Interviewer: How does a small protein grip a surface where greasy side chains lie among exposed charges and the backbone of a strand? That is the problem at this site on UDP-galactopyranose mutase from Bacteroidales.

The target sequence is: MSSKRTKYDYLIVGAGLFGSTFAYLASQAGKKCLVIDKRNHVGGCCYSRRSFGIDVHLYGPHIFHTSNKETWEFVDSLSPMRPFYNQPLAFYRGEIFNLPFNMNTFRQIYGEYLPENIERLIKKDLILTDEPTNLEEYALATVGKTIYDKLIKGYTEKQWGKKCSDLPASLIKRLPLRMTYDNTYFSDQYQGVPKNGYDHLFNQLLKDCDVAVGYDYFGNPDLFSHIADRTLYTGRLDELFGEKTLEFRGLKFEHKILPVLNHQGCAVINYTDSCLPYTRITEHKHFNPVQDSKCCTIITYETPVSGSDTGAIECYPIPTKRNLKIHEMYCGKVLNVIFGGRLADYRYYNMDTTIEKAIQLWKREQMS

The starting minibinder, 77 residues long, is: MKIKFLGKLSEKKKEIIKRELKKQYPEFLESLGEDDEITIFPNVTRGGKVRQIVYYKNGEIHEIVIITVDEEYLKEE

Designer: It has to repay the cost of displacing water from any polar group it covers. All structures and outcomes here are computational predictions, presumably reasonable guesses but not measured results.

Interviewer: The first round makes Tyr25Ser and Val44Trp in the binder. Tyr25, in a loop, rests on target Ser3, and Val44, in strand 3, on target Asp210. What happens?

Designer: The modelled interaction gets much weaker, so the start is retained. Serine only grazes the target. Tryptophan reaches target Leu34, Ala212, Tyr215 and Phe224, but binder Phe41 and Ile53 each lose a contact. It may crowd them, though either substitution could be responsible.

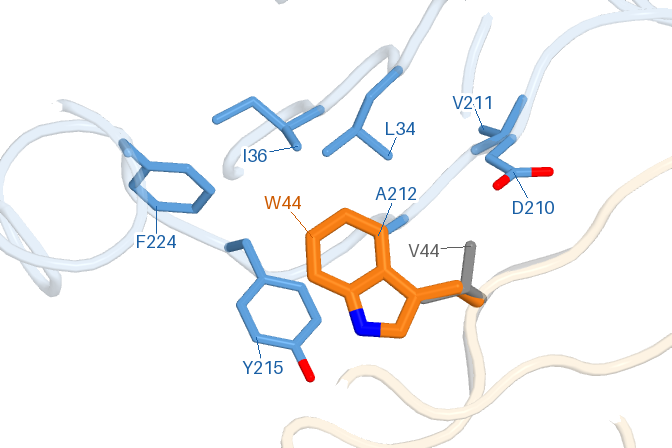
Val44Trp, with the old side chain gray, the new one orange, and target residues including Leu34, Asp210 and Tyr215 blue. The close-ups each come from a single predicted structure, whose polar contacts are dashed; the text counts only contacts that most of the models share.

Interviewer: What about Ile53Met with Glu63Ala? Binder Ile53, in strand 4, touches target Tyr8, and Glu63, in strand 5, forms a salt bridge with target Arg5.

Designer: The prediction hardly moves, and neither is kept. Methionine holds target Tyr8 and adds Ile227, while alanine gives up the salt bridge. Both changes may be tolerated, or they may offset each other.

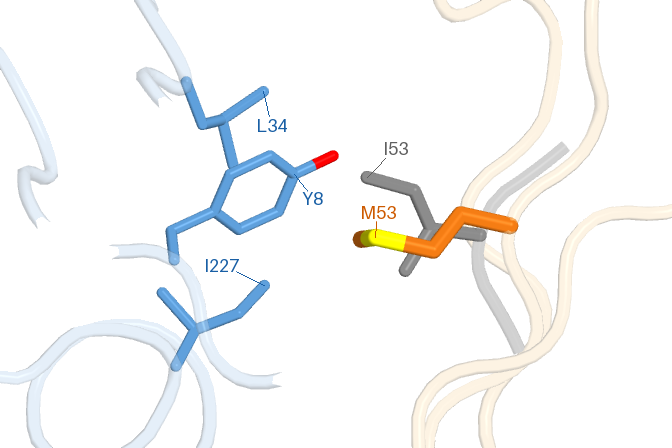
Ile53Met beside target Tyr8, Leu34 and Ile227.

Interviewer: Next come Leu6Val and Phe41Arg. The binder's loop residue Leu6 meets target Asn220, and its Phe41, in strand 2, lies against target Ala212, Tyr215, Leu223 and Phe224.

Designer: The pair underperforms badly in silico and is dropped. No reliable binding arrangement emerges, so there are no contacts to read. Burying arginine's charge in a hydrophobic patch is a plausible cost, but the valine may matter too.

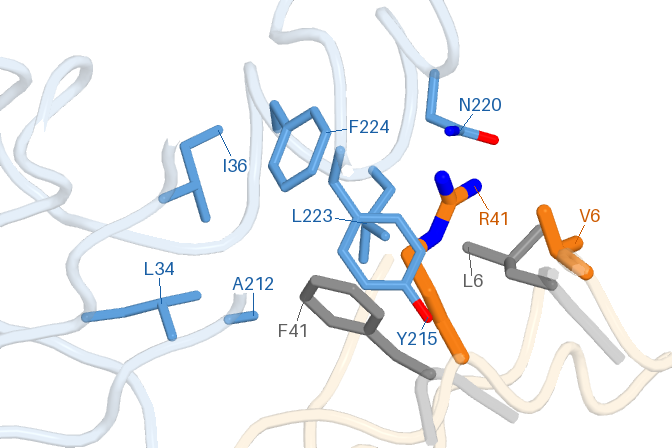
Phe41Arg and Leu6Val laid onto the earlier pose, near target Tyr215, Asn220, Leu223 and Phe224.

Interviewer: And Phe41Met, at that same patch, with Arg46Lys? Binder Arg46, in strand 3, lies along target Asp208, Cys209 and Asp210, hydrogen-bonding to the first's backbone and forming a salt bridge with the last.

Designer: This comes out far ahead in the prediction and becomes the best design so far. Methionine keeps target Tyr215, Leu223 and Phe224, and lysine keeps the packing without those polar bonds. Binder Leu6 gains target Tyr215, and binder Gly47 bonds backbone to backbone with target Lys207, though binder Thr45 loses its side-chain bond to target Val211. Flexible methionine may let the binder settle better, but the credit belongs to the pair.

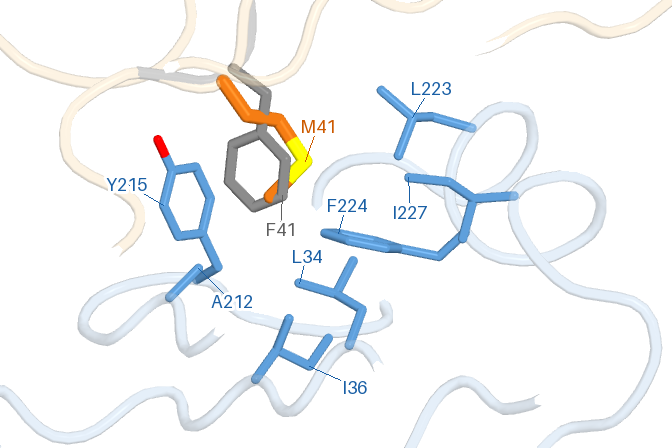
Phe41Met among target Ala212, Tyr215, Leu223 and Phe224.

Interviewer: On that design, a round tries Thr45Phe and Glu63His. Binder Thr45 pairs its backbone with target Val211, while Glu63 now just brushes target Thr6.

Designer: They finish about level in silico and are left behind. The backbone bond survives, presumably because it needs no particular side chain. Histidine meets target Met1, while binder Gly47 loses its bond to target Lys207.

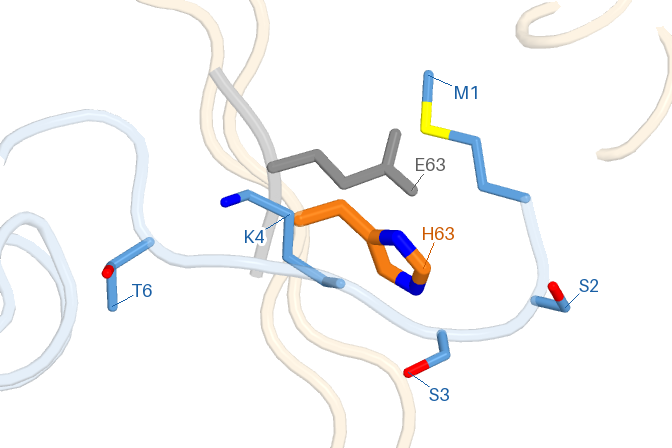
Glu63His near target Met1, Ser3 and Thr6.

Interviewer: How about Ile53Ser and Tyr55Asp, both in binder strand 4? Ile53 now touches target Tyr8 and Leu34, and Tyr55 leans on target Leu223.

Designer: The variant falls far behind in the prediction and is discarded. Serine scarcely reaches target Tyr8. Aspartate still touches target Leu223 and hydrogen-bonds to His226, but that probably cannot repay the loss of so much nonpolar surface.

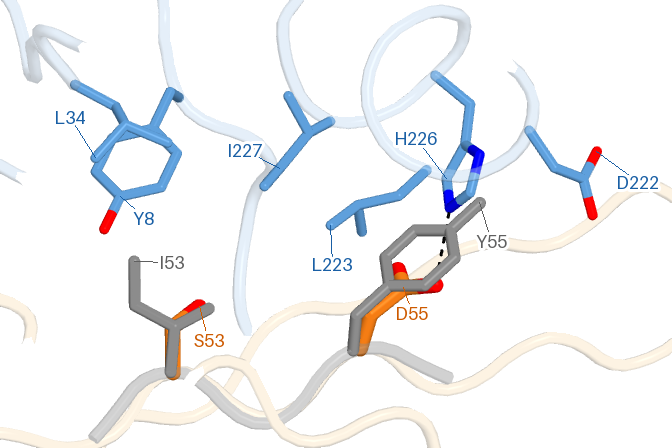
Tyr55Asp and Ile53Ser facing target Tyr8, Leu34, Leu223 and His226.

Interviewer: Then Leu6Asp and Asn43Ser, in the binder's loops. Leu6 sits against target Tyr215 and Asn220, and Asn43 skims target Val211.

Designer: The modelled interaction weakens sharply, so neither stays. The binder cannot be placed with confidence. A charge beside the ring of target Tyr215 may be unfavorable, but no contacts confirm that or rule out the serine.

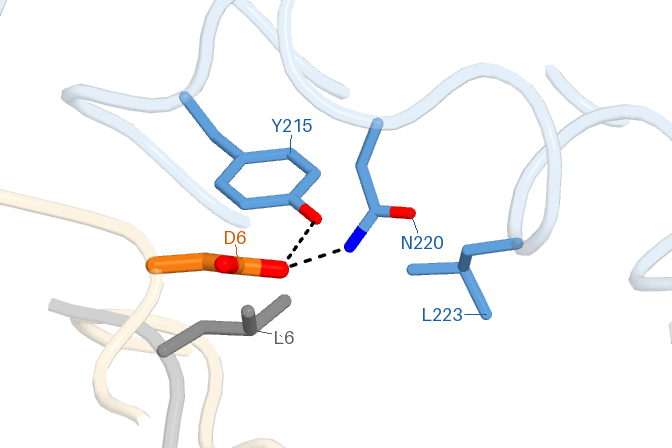
Leu6Asp with target Tyr215, Asn220 and Leu223.

Interviewer: What of Arg51Phe and Ile64Val? Binder Arg51, in strand 4, has a salt bridge to target Asp210, and Ile64, in strand 5, contacts target Lys7, Tyr8 and Ile227.

Designer: They heavily underperform the best design so far in silico and are set aside. Phenylalanine finds no lasting partner, valine only grazes target Thr6, and the binder shifts. Losing the charge pair, the packing or both could loosen its predicted hold.

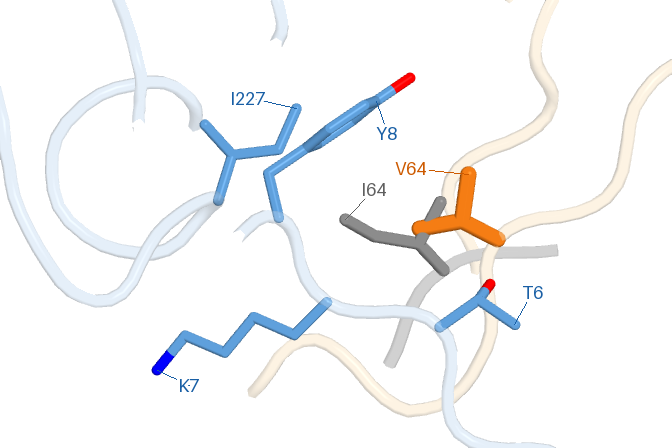
Ile64Val beside target Thr6, Lys7, Tyr8 and Ile227.

Interviewer: The next round combines Gly7Lys and Thr45Tyr. Binder Gly7, in a loop, has no stable contact, and Thr45 has its backbone bond to target Val211.

Designer: The modelled interaction gets stronger, and both carry forward. Lysine hydrogen-bonds to the backbone of target Val213 and Gly214 and lies against Gly214 and Tyr215. Tyrosine preserves the backbone pairing, and binder Ile66 gains target Tyr8, though binder Gly47 loses its bond. Lysine's amine suits exposed carbonyls, which may explain the gain, but it is never tested alone.

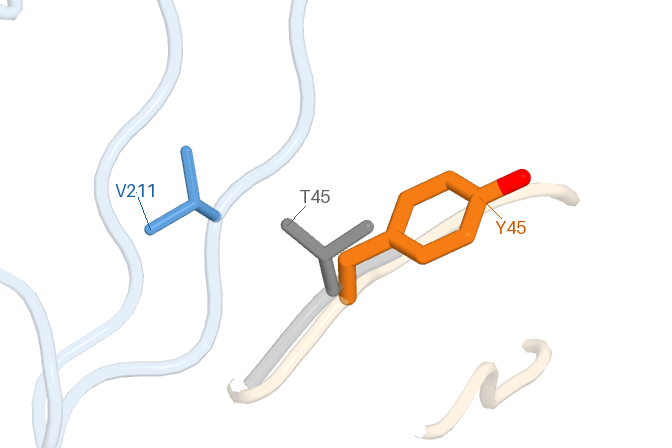
Thr45Tyr next to target Val211.

Interviewer: From there, what do Leu6Ala and Ile64Leu do? Binder Leu6 still touches target Tyr215 and Asn220, and Ile64 touches target Ile227.

Designer: They come out behind in the prediction and are not kept. Alanine makes a backbone hydrogen bond to target Asn220 but leaves Tyr215, and leucine meets target Ser3 as the binder shifts. Size at one position or branching at the other may matter for the fit.

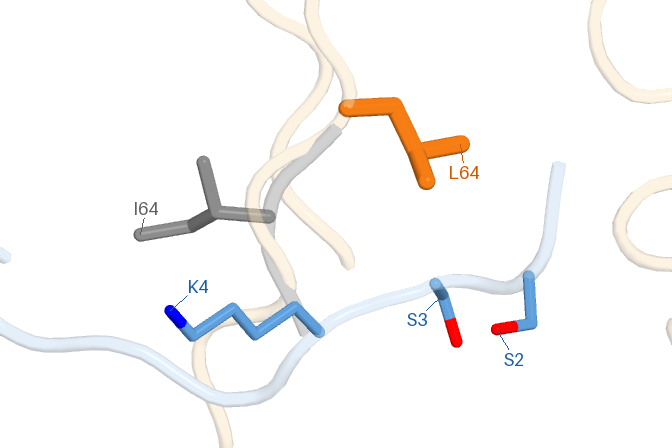
Ile64Leu near target Ser2, Ser3 and Lys4, with the old binder laid onto the new pose.

Interviewer: And Tyr25Ile with Ile53Phe? Binder Tyr25 now rests on target Lys4, and Ile53 on target Tyr8, Leu34 and Ile227.

Designer: This pair underperforms in silico, leaving the best design so far unchanged. Isoleucine makes no steady contact, phenylalanine keeps the same partners, and binder Lys7 loses its bond to target Gly214. The rigid ring may nudge the interface, or the tyrosine may be missed.

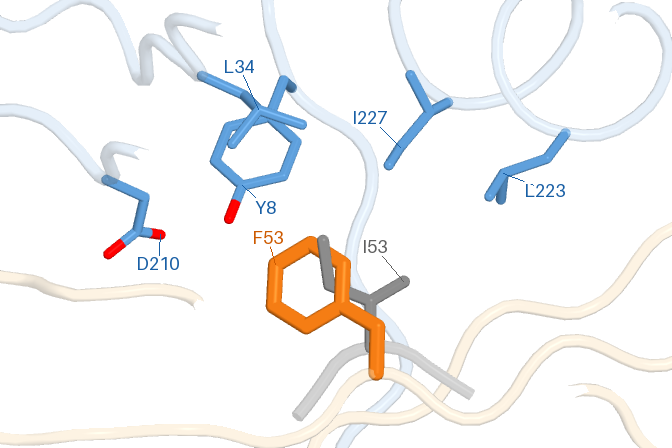
Ile53Phe among target Tyr8, Leu34 and Ile227.

Interviewer: Now Met41His and Val65Asp. Binder Met41 nestles against target Tyr215, Leu223 and Phe224, while Val65, in strand 5, hardly reaches target Lys4.

Designer: The modelled interaction gets far weaker, and both are dropped. There is no dependable pose. As with arginine, a polar group at binder position 41 may suit the patch poorly, though the new aspartate could contribute.

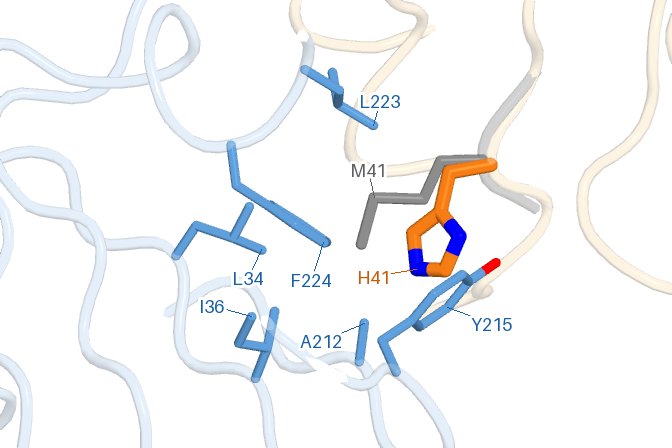
Met41His laid onto the earlier pose, near target Tyr215, Leu223 and Phe224.

Interviewer: What about Phe28Trp and Glu63Val? Binder Phe28, in helix 2, has no regular target partner, and Glu63 again pairs with target Arg5.

Designer: The prediction is essentially a tie, and neither is adopted. Tryptophan brushes target Met1, and valine rests against it. This again suggests that the salt bridge is replaceable.

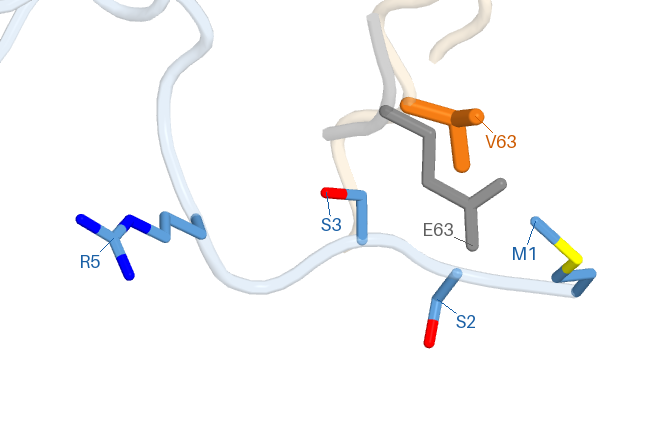
Glu63Val near target Met1 and Arg5.

Interviewer: And Val44Thr with Glu63Asn? Binder Val44 lies against target Asp210, and Glu63 has that same salt bridge.

Designer: The variant comes out far behind in the prediction and is rejected. Threonine still touches target Asp210, asparagine skims target Ser3, and binder Lys7 loses its bond to target Gly214. These small changes don't explain so large a drop. Other replacements of Glu63 seem tolerated, which casts suspicion on threonine's hydroxyl without isolating it.

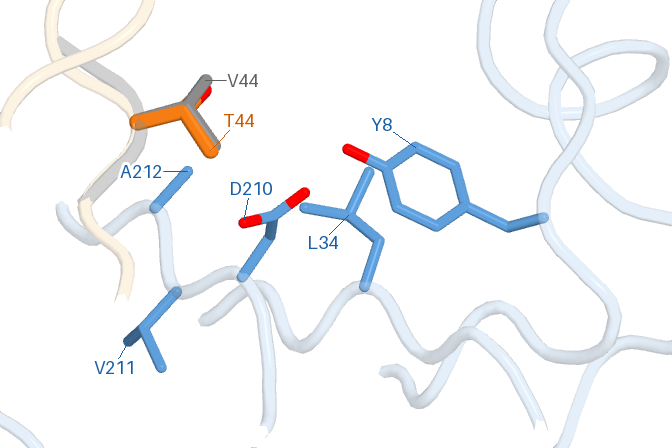
Val44Thr beside target Tyr8, Leu34 and Asp210.

Interviewer: Which design is best overall?

Designer: The one carrying Gly7Lys, Phe41Met, Thr45Tyr and Arg46Lys. It far outperforms the start in silico, with a confidently predicted interface.

Its sequence is: MKIKFLKKLSEKKKEIIKRELKKQYPEFLESLGEDDEITIMPNVYKGGKVRQIVYYKNGEIHEIVIITVDEEYLKEE

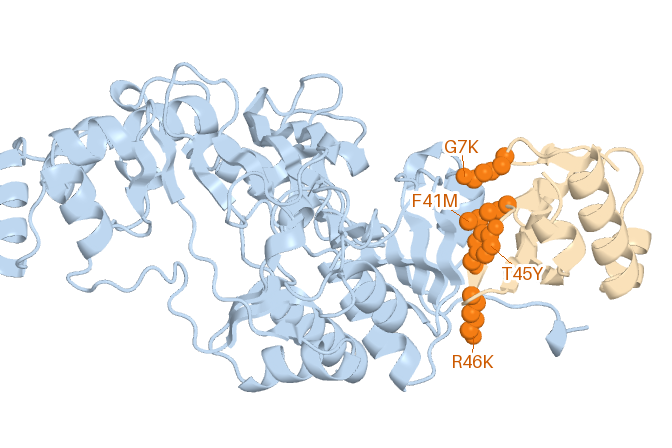
The final complex, with the target pale blue, the binder pale orange, and side chains that differ from the start as orange spheres.

Interviewer: So what does this target want from a binder?

Designer: The predictions favor a closely fitted nonpolar center: binder Met41 on target Tyr215, Leu223 and Phe224, flanked by binder Leu6 and Tyr55, with binder Ile53 and Ile64 against target Ile227. Around it they favor polar links, from binder Lys7 to the backbone of target Val213 and Gly214, from the backbone of binder Tyr45 to target Val211, and from binder Arg51 to target Asp210, with binder Lys46 alongside. Binder position 63 looks more forgiving.

Because the substitutions come in pairs, each preference is an inference. Within that limit, the predictions favor keeping binder Tyr25 and Val44 and avoiding polar or charged residues at 41, shorter side chains at 6, small polar ones at 53 and 55, a ring at 53, and even modest reshaping of Ile64.